An arginine on one helix stands out in the binding site of the target, an antibiotic biosynthesis monooxygenase from Gammaproteobacteria. The starting binder, a nanobody, meets it through packing, hydrogen bonds and a salt bridge. The site also includes aromatic strand residues and an acidic loop.

Target sequence: MPQGRFIQPLMAGITTQGAKVFIAVYEFQIKDNMELLFREAWLEVTKSIYQNCGSFGSRLHTSETPNILIGYAQWPSREQWEKDHELTDALYAKARNGMRRCLVQTKTVYKLEVCDDYLQTVLA

Starting nanobody: QLQLVESGGGLVQAGGSLRLSCTASGSRNTMGWFRQGPGKEREFVAVIVLSSGTAYYVDSVKGRFTISRDNAKNTLYLQMNSLKSEDTAVYYCAAFSPQKPDDEYWGKGTRVTVSS

This is the structural model for those sequences.
Amino acid sequence: MPQGRFIQPLMAGITTQGAKVFIAVYEFQIKDNMELLFREAWLEVTKSIYQNCGSFGSRLHTSETPNILIGYAQWPSREQWEKDHELTDALYAKARNGMRRCLVQTKTVYKLEVCDDYLQTVLA
Amino acid sequence: QLQLVESGGGLVQAGGSLRLSCTASGSRNTMGWFRQGPGKEREFVAVIVLSSGTAYYVDSVKGRFTISRDNAKNTLYLQMNSLKSEDTAVYYCAAFSPQKPDDEYWGKGTRVTVSS
């Protein structure tokens, strides 16, 4: 196996329990002029999901299409993503509603399992 | 597939009370009530976390509305007191997953009209 300072083994898409890392990809169609409000609410929502639901975090992306943002959410397993998680505080409830009010439509467009992973760590 | 059926809507005088019910074919840990007033978008009213009983409300209904659950009857309630004309809306029962932005289940709604 190559031994670079920041290169992970080819098995990096497998958790310590042997489950494949799971990815949910979301398409968010945003109402006109509401992108900044959406991004603010989204950030509060994803922080709460990370802290309380056991996700590995997420990333939000602009796209070539106006008012379309793409979410990429990483999870230790499909089972952890499918779990019936609890809403645990008022800040989450407010942020989720704020996010919803900015949306025309949301879709889960892909449900993926990492099969091979060569993403490299970016040094700070 | 989770199915939700609301009941208990009707016409009521301002200052009056109603109790809405939502019968569910199953449960989610997060369930709640939303409403859509005439010419308005659907808005959040109340949510309850069923495992803990913790409830959260939009500010305009705090102290007047109470969300609760009867697990034996698999029924979610919204007790609405001190009703105002601005509470006029179709009220929807909802269940959703906190981590899935498109995973929401909705009832067909029950109409509440508050006359002044």
């Amino acid at each position: 196996m190559p031994q670079g300072r920041f290169i992970q083994p080819l098995m990096a898409g497998i958790t310590t329990q042997g489950a494949k890392v799971f990815i949910a990809v979301y398409e968010f169609q945003i109402k006109d002029n509401m992108e900044l409000l959406f991004r603010e609410a989204w950030l509060e929502v994803t922080k709460s999901i990370y802290q309380n639901c056991g996700s590995f975090g997420s990333r939000l992306h602009t796209s070539e299409t106006p008012n379309i943002l793409i979410g990429y959410a990483q999870w230790p397993s499909r089972e952890q993503w499918e779990k019936d998680h609890e809403l645990t505080d008022a800040l989450y409830a407010k942020a989720r509603n704020g996010m919803r009010r900015c949306l025309v439509q949301t879709k889960t467009v892909y449900k993926l399992e990492v099969c091979d992973d060569y993403l490299q760590t970016v040094l700070a | 597939q989770l199915q939700l059926v609301e009941s208990g809507g009707g016409l009521v005088q301002a200052g009056g009370s109603l109790r809405l019910s939502c019968t569910a074919s199953g449960s989610r840990n997060t369930m709640g009530w939303f409403r859509q007033g005439p010419g308005k978008e659907r808005e959040f009213v109340a949510v309850i976390v069923l495992s803990s009983g913790t409830a959260y409300y939009v500010d305009s209904v705090k102290g007047r509305f109470t969300i609760s659950r009867d697990n034996a009857k698999n029924t979610l309630y919204l007790q609405m007191n001190s009703l105002k004309s601005e509470d006029t809306a179709v009220y929807y029962c909802a269940a959703f997953s906190p981590q899935k932005p498109d995973d929401e289940y909705w009832g067909k709604g029950t109409r509440v009209t508050v006359s002044s």

All structures and effects described here come from computation, not experiment. Numbering runs sequentially along each chain rather than by an antibody scheme. Each round makes replacements in the template, the best design so far.

## Round 1: R28S/K100P

When R28S/K100P enters the binder, predicted affinity falls sharply, and no reliable complex emerges. Binder R28 only grazes target D84, whereas K100 lies against target W81, forms a salt bridge with E82 and hydrogen-bonds through its backbone to R96. Proline lacks both the charge and a backbone NH, making K100P the likelier cause. The starting design remains the template.

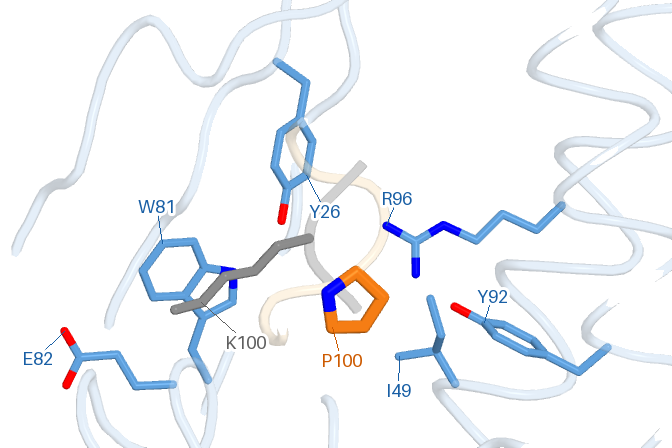
K100P near target W81, E82 and R96, with the old side chain gray, the new one orange and target residues blue. These views use one predicted model apiece and draw its polar contacts as dashes; only those that persist from model to model count as bonds in the text.

## Round 2: R28Y/F96W

Carrying R28Y/F96W, the nanobody is predicted to bind more readily and becomes the template. Binder Y28 makes no persistent contact, and W96 merely brushes target Y92 and R96, where phenylalanine rests against R96. Binder N29 and P98 also lose interactions, so the contacts do not explain the gain.

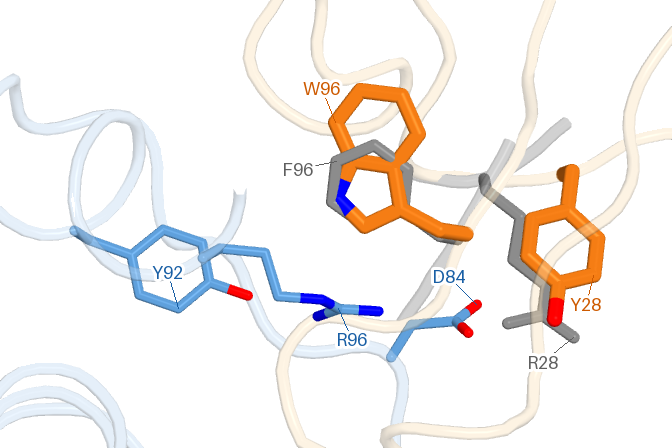
R28Y/F96W with target D84, Y92 and R96.

## Round 3: N29Q/P101D

Consider N29Q/P101D, which greatly worsens modelled binding and leaves the binder's placement uncertain. In the template, N29 touches target D84, and P101 sits against target Y26, F28 and T106. Burying a carboxylate on that largely aromatic surface is probably costly, although the longer glutamine may contribute. Neither replacement is kept.

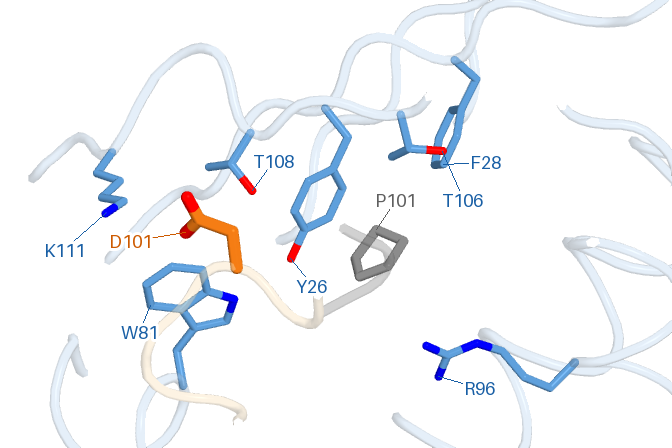
P101D laid onto the earlier design's pose, near target Y26, F28 and T106.

## Round 4: P101F/E104D

The complex with the P101F/E104D variant is predicted to be tighter than with the template. Binder F101 retains proline's partners and also reaches target V45, R96 and M99. The shorter D104 gives up glutamate's salt bridges to target R96 and R100. Fuller occupation of a hydrophobic pocket plausibly outweighs that loss, and both replacements carry forward.

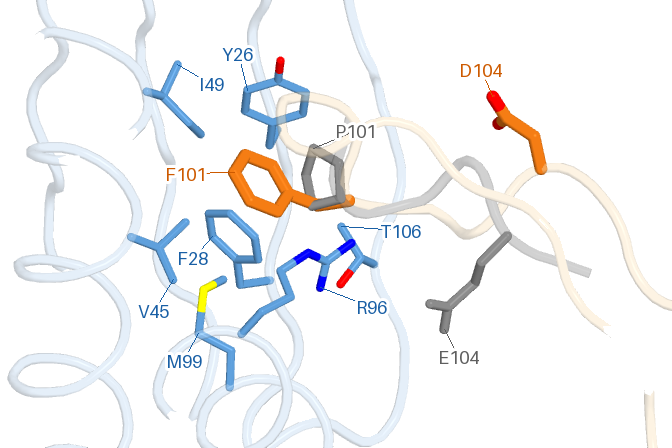
P101F/E104D with target Y26, F28, V45, R96 and M99.

## Round 5: Q99Y/D102T

When Q99Y/D102T is introduced, computed affinity drops steeply, with no dependable binding mode. Binder Q99 fits against target I49, W75 and H85 while hydrogen-bonding to the backbone of W81 and K83. Binder D102 bonds to both the backbone and side chain of target T108. A bulky tyrosine or an uncharged threonine could disrupt these arrangements, and the template stands.

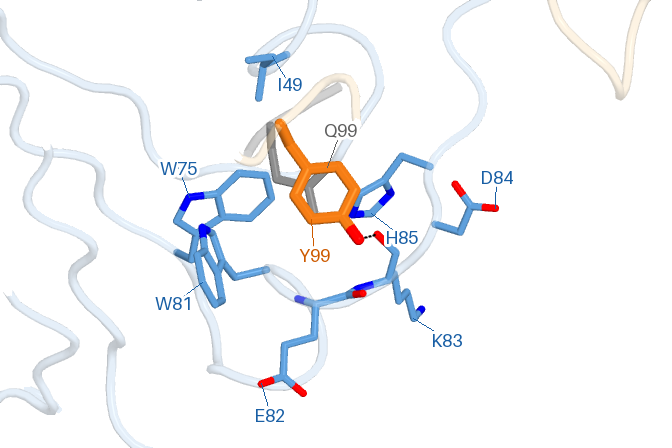
Q99Y among target I49, W75, W81, K83 and H85.

## Round 6: T54H/K100W

With T54H/K100W, the nanobody is expected to bind far less readily and cannot be placed with confidence. Binder T54 only skims target T88, while replacing K100 again removes the salt bridge to target E82. Both variants lacking this lysine fare badly, suggesting that its flexible, positive side chain matters, though neither isolates it. The pair is discarded.

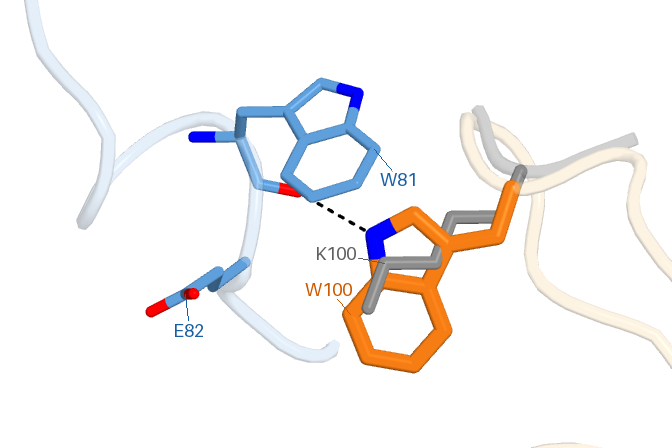
K100W beside target W81 and E82.

## Round 7: Y56I/S97T

Consider Y56I/S97T, which worsens predicted binding and is not retained. Binder Y56 rests on target A90 and A93, whereas isoleucine meets T88 and D89. Binder T97 gains a backbone hydrogen bond to target R96, but bonds from binder N29 to target D84 and binder S51 to target E86 disappear. The broad ring may cover the small alanines better than a branched chain does.

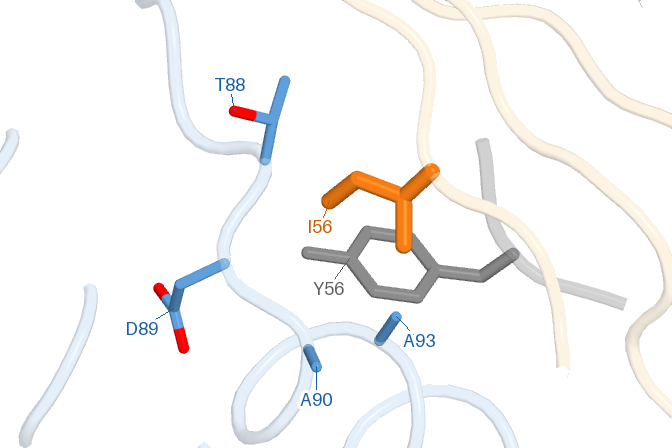
Y56I with target T88, D89, A90 and A93.

## Round 8: W96E/F101W

The W96E/F101W variant forms a much weaker predicted complex than the template and is dropped. Binder E96 turns light contacts with target R96 and R100 into salt bridges, but W101 loses target V45, and binder N29 loses hydrogen bonds to target D84. The indole may be too large to seat well, or desolvating the glutamate may cost more than its bridges return.

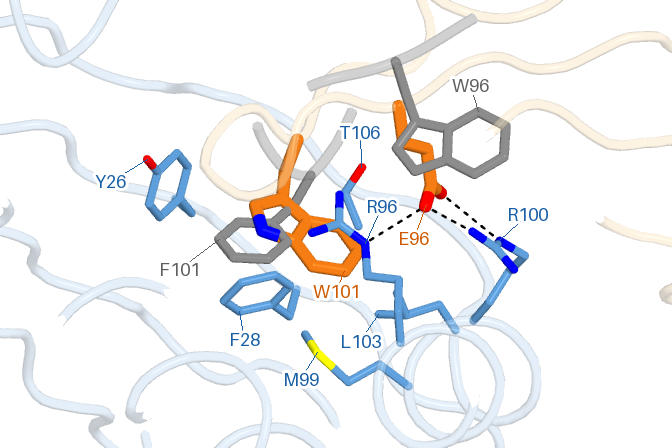
W96E/F101W with target Y26, F28, R96, M99 and R100.

## Round 9: Y28F/F101P

When Y28F/F101P goes into the binder, predicted affinity falls a long way, so the template is unchanged. Binder position 28 loses its contact with target D84. Proline at 101 touches only target Y26 and F28, giving up V45, R96, M99 and T106. An underfilled pocket is the probable explanation.

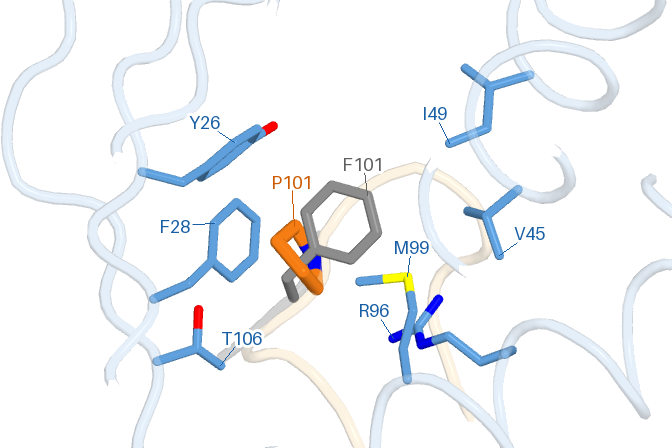
F101P with target Y26, F28, V45, R96, M99 and T106.

## Round 10: L50R/P98L

Bearing L50R/P98L, the nanobody binds more readily in the model and becomes the template. Binder L50 scarcely reaches target E86, whereas R50 hydrogen-bonds to it through the binder backbone, without a salt bridge. Binder L98 keeps proline's contacts with target H85, E86, L87 and Y92. The new bond or a more relaxed fit of leucine could be responsible.

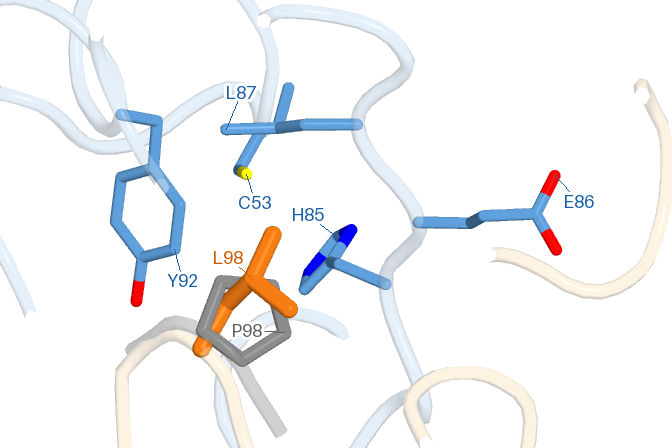
P98L against target H85, E86, L87 and Y92.

## Round 11: N29H/F101A

Consider N29H/F101A, which severely weakens computed binding and yields no trustworthy complex. In the template, N29 hydrogen-bonds to target D84, and F101 contacts target Y26, F28, V45, I49, R96 and M99. Alanine's methyl group presumably leaves that pocket mostly empty, although the histidine may also play a part. Both are set aside.

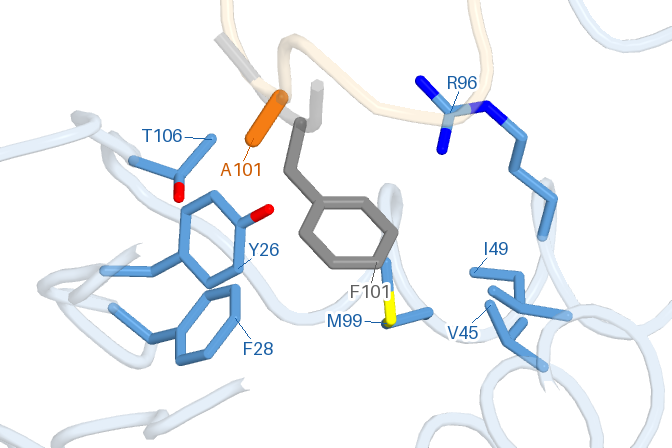
F101A amid target Y26, F28, V45, I49 and M99.

## Round 12: Y28F/S97R

The complex with the Y28F/S97R variant is predicted to be about as tight as with the template, which stays in place. Either ring at binder position 28 only grazes target D84. Binder R97 trades serine's faint contacts with target Y92 and R96 for packing against D84. It forms no salt bridge, which may be why the added charge brings no evident benefit.

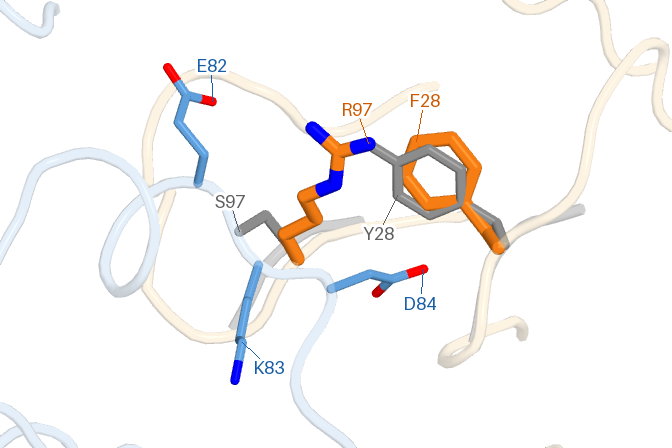
Y28F/S97R near target E82, K83 and D84.

## Round 13: N29H/S52R

When N29H/S52R is introduced, predicted affinity falls, and the template is retained. Binder H29 keeps its own backbone bond to target D84 but exchanges the bond to that residue's backbone for one to E86. Binder R52, like serine, hardly touches the target. These contacts do not clearly explain the decline. Histidine does permit a defined complex here, which points toward F101A as the larger problem in round 11.

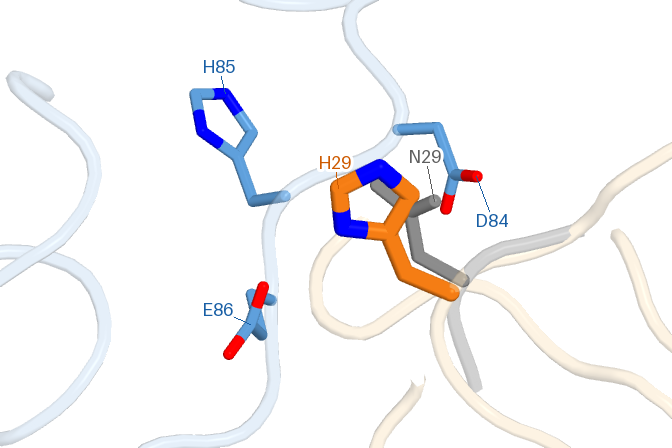
N29H beside target D84, H85 and E86.

## Round 14: Y28K/N29V

With Y28K/N29V, the nanobody is expected to bind much as before, and the pair is not adopted. Binder K28 turns a marginal contact with target D84 into a salt bridge. Binder V29 preserves the packing and its own backbone bond, but loses asparagine's bond to the backbone of target D84. Gain and loss may cancel, or both may be small.

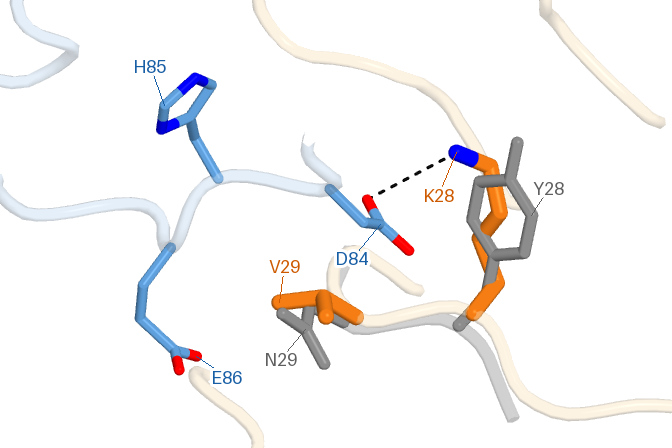
Y28K/N29V with target D84, H85 and E86.

## Round 15: V49N/S52G

Consider V49N/S52G, which improves predicted binding and joins the template. Binder V49 simply leans on target E86 and T88, whereas N49 hydrogen-bonds to E86 and the backbone of L87. Binder G52 has no lasting contact, but V47 and T54 now meet target L87. An amide seems to suit this loop's polar groups, and glycine may help the binder settle against it.

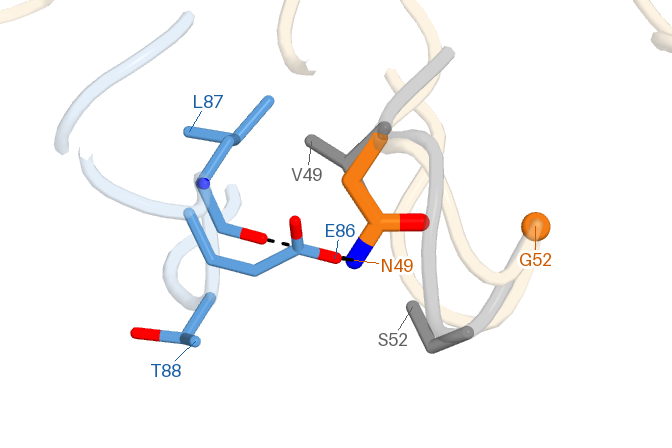
V49N/S52G with target E86, L87 and T88.

## Round 16: N49V/F101P

The N49V/F101P variant gives a far looser predicted complex than the template and is not kept. Binder V49 forfeits the hydrogen bonds to target E86 and L87, and P101 loses target V45, I49, R96 and M99. Both reversions probably contribute, in keeping with rounds 9 and 15.

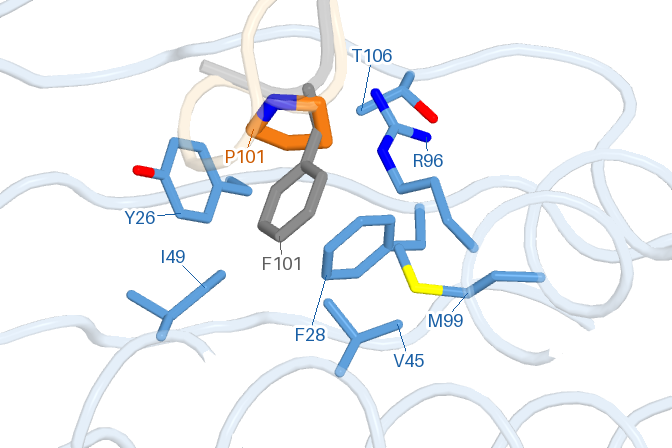
F101P near target Y26, F28, V45, I49, R96 and M99.

## The resulting design

The best design overall comes from round 15 and carries R28Y/V49N/L50R/S52G/F96W/P98L/P101F/E104D. It is predicted to bind far better than the starting nanobody, with a confidently modelled interface.

Final sequence: QLQLVESGGGLVQAGGSLRLSCTASGSYNTMGWFRQGPGKEREFVAVINRSGGTAYYVDSVKGRFTISRDNAKNTLYLQMNSLKSEDTAVYYCAAWSLQKFDDDYWGKGTRVTVSS

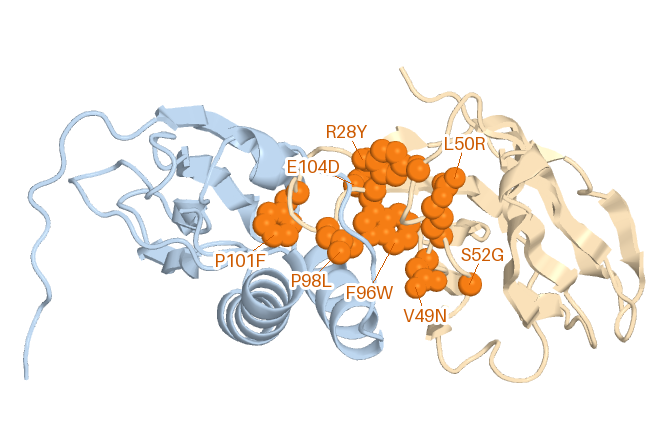
The whole final complex, with the target pale blue, the binder pale orange and side chains that differ from the start as orange spheres.

Because replacements come in pairs, preferences at single positions are inferences. The predictions most consistently favor phenylalanine at binder position 101, in the pocket lined by target Y26, F28, V45, I49 and M99. Around it, they favor retaining binder Q99 for bonds to the target backbone, K100 for its charge pairing with target E82, and D102 for bonds to target T108.

Along the target's acidic loop, the predictions favor hydrogen bonding from binder N29, N49 and the R50 backbone, with nonpolar packing from binder L98 on target L87 and Y92 and a ring at binder position 56 on the adjoining helix. Binder position 28 appears tolerant, and extra salt bridges do not guarantee a gain. The predictions disfavor designs with proline, alanine, aspartate or tryptophan at binder position 101, and those that disturb the polar side chains at 99, 100 and 102.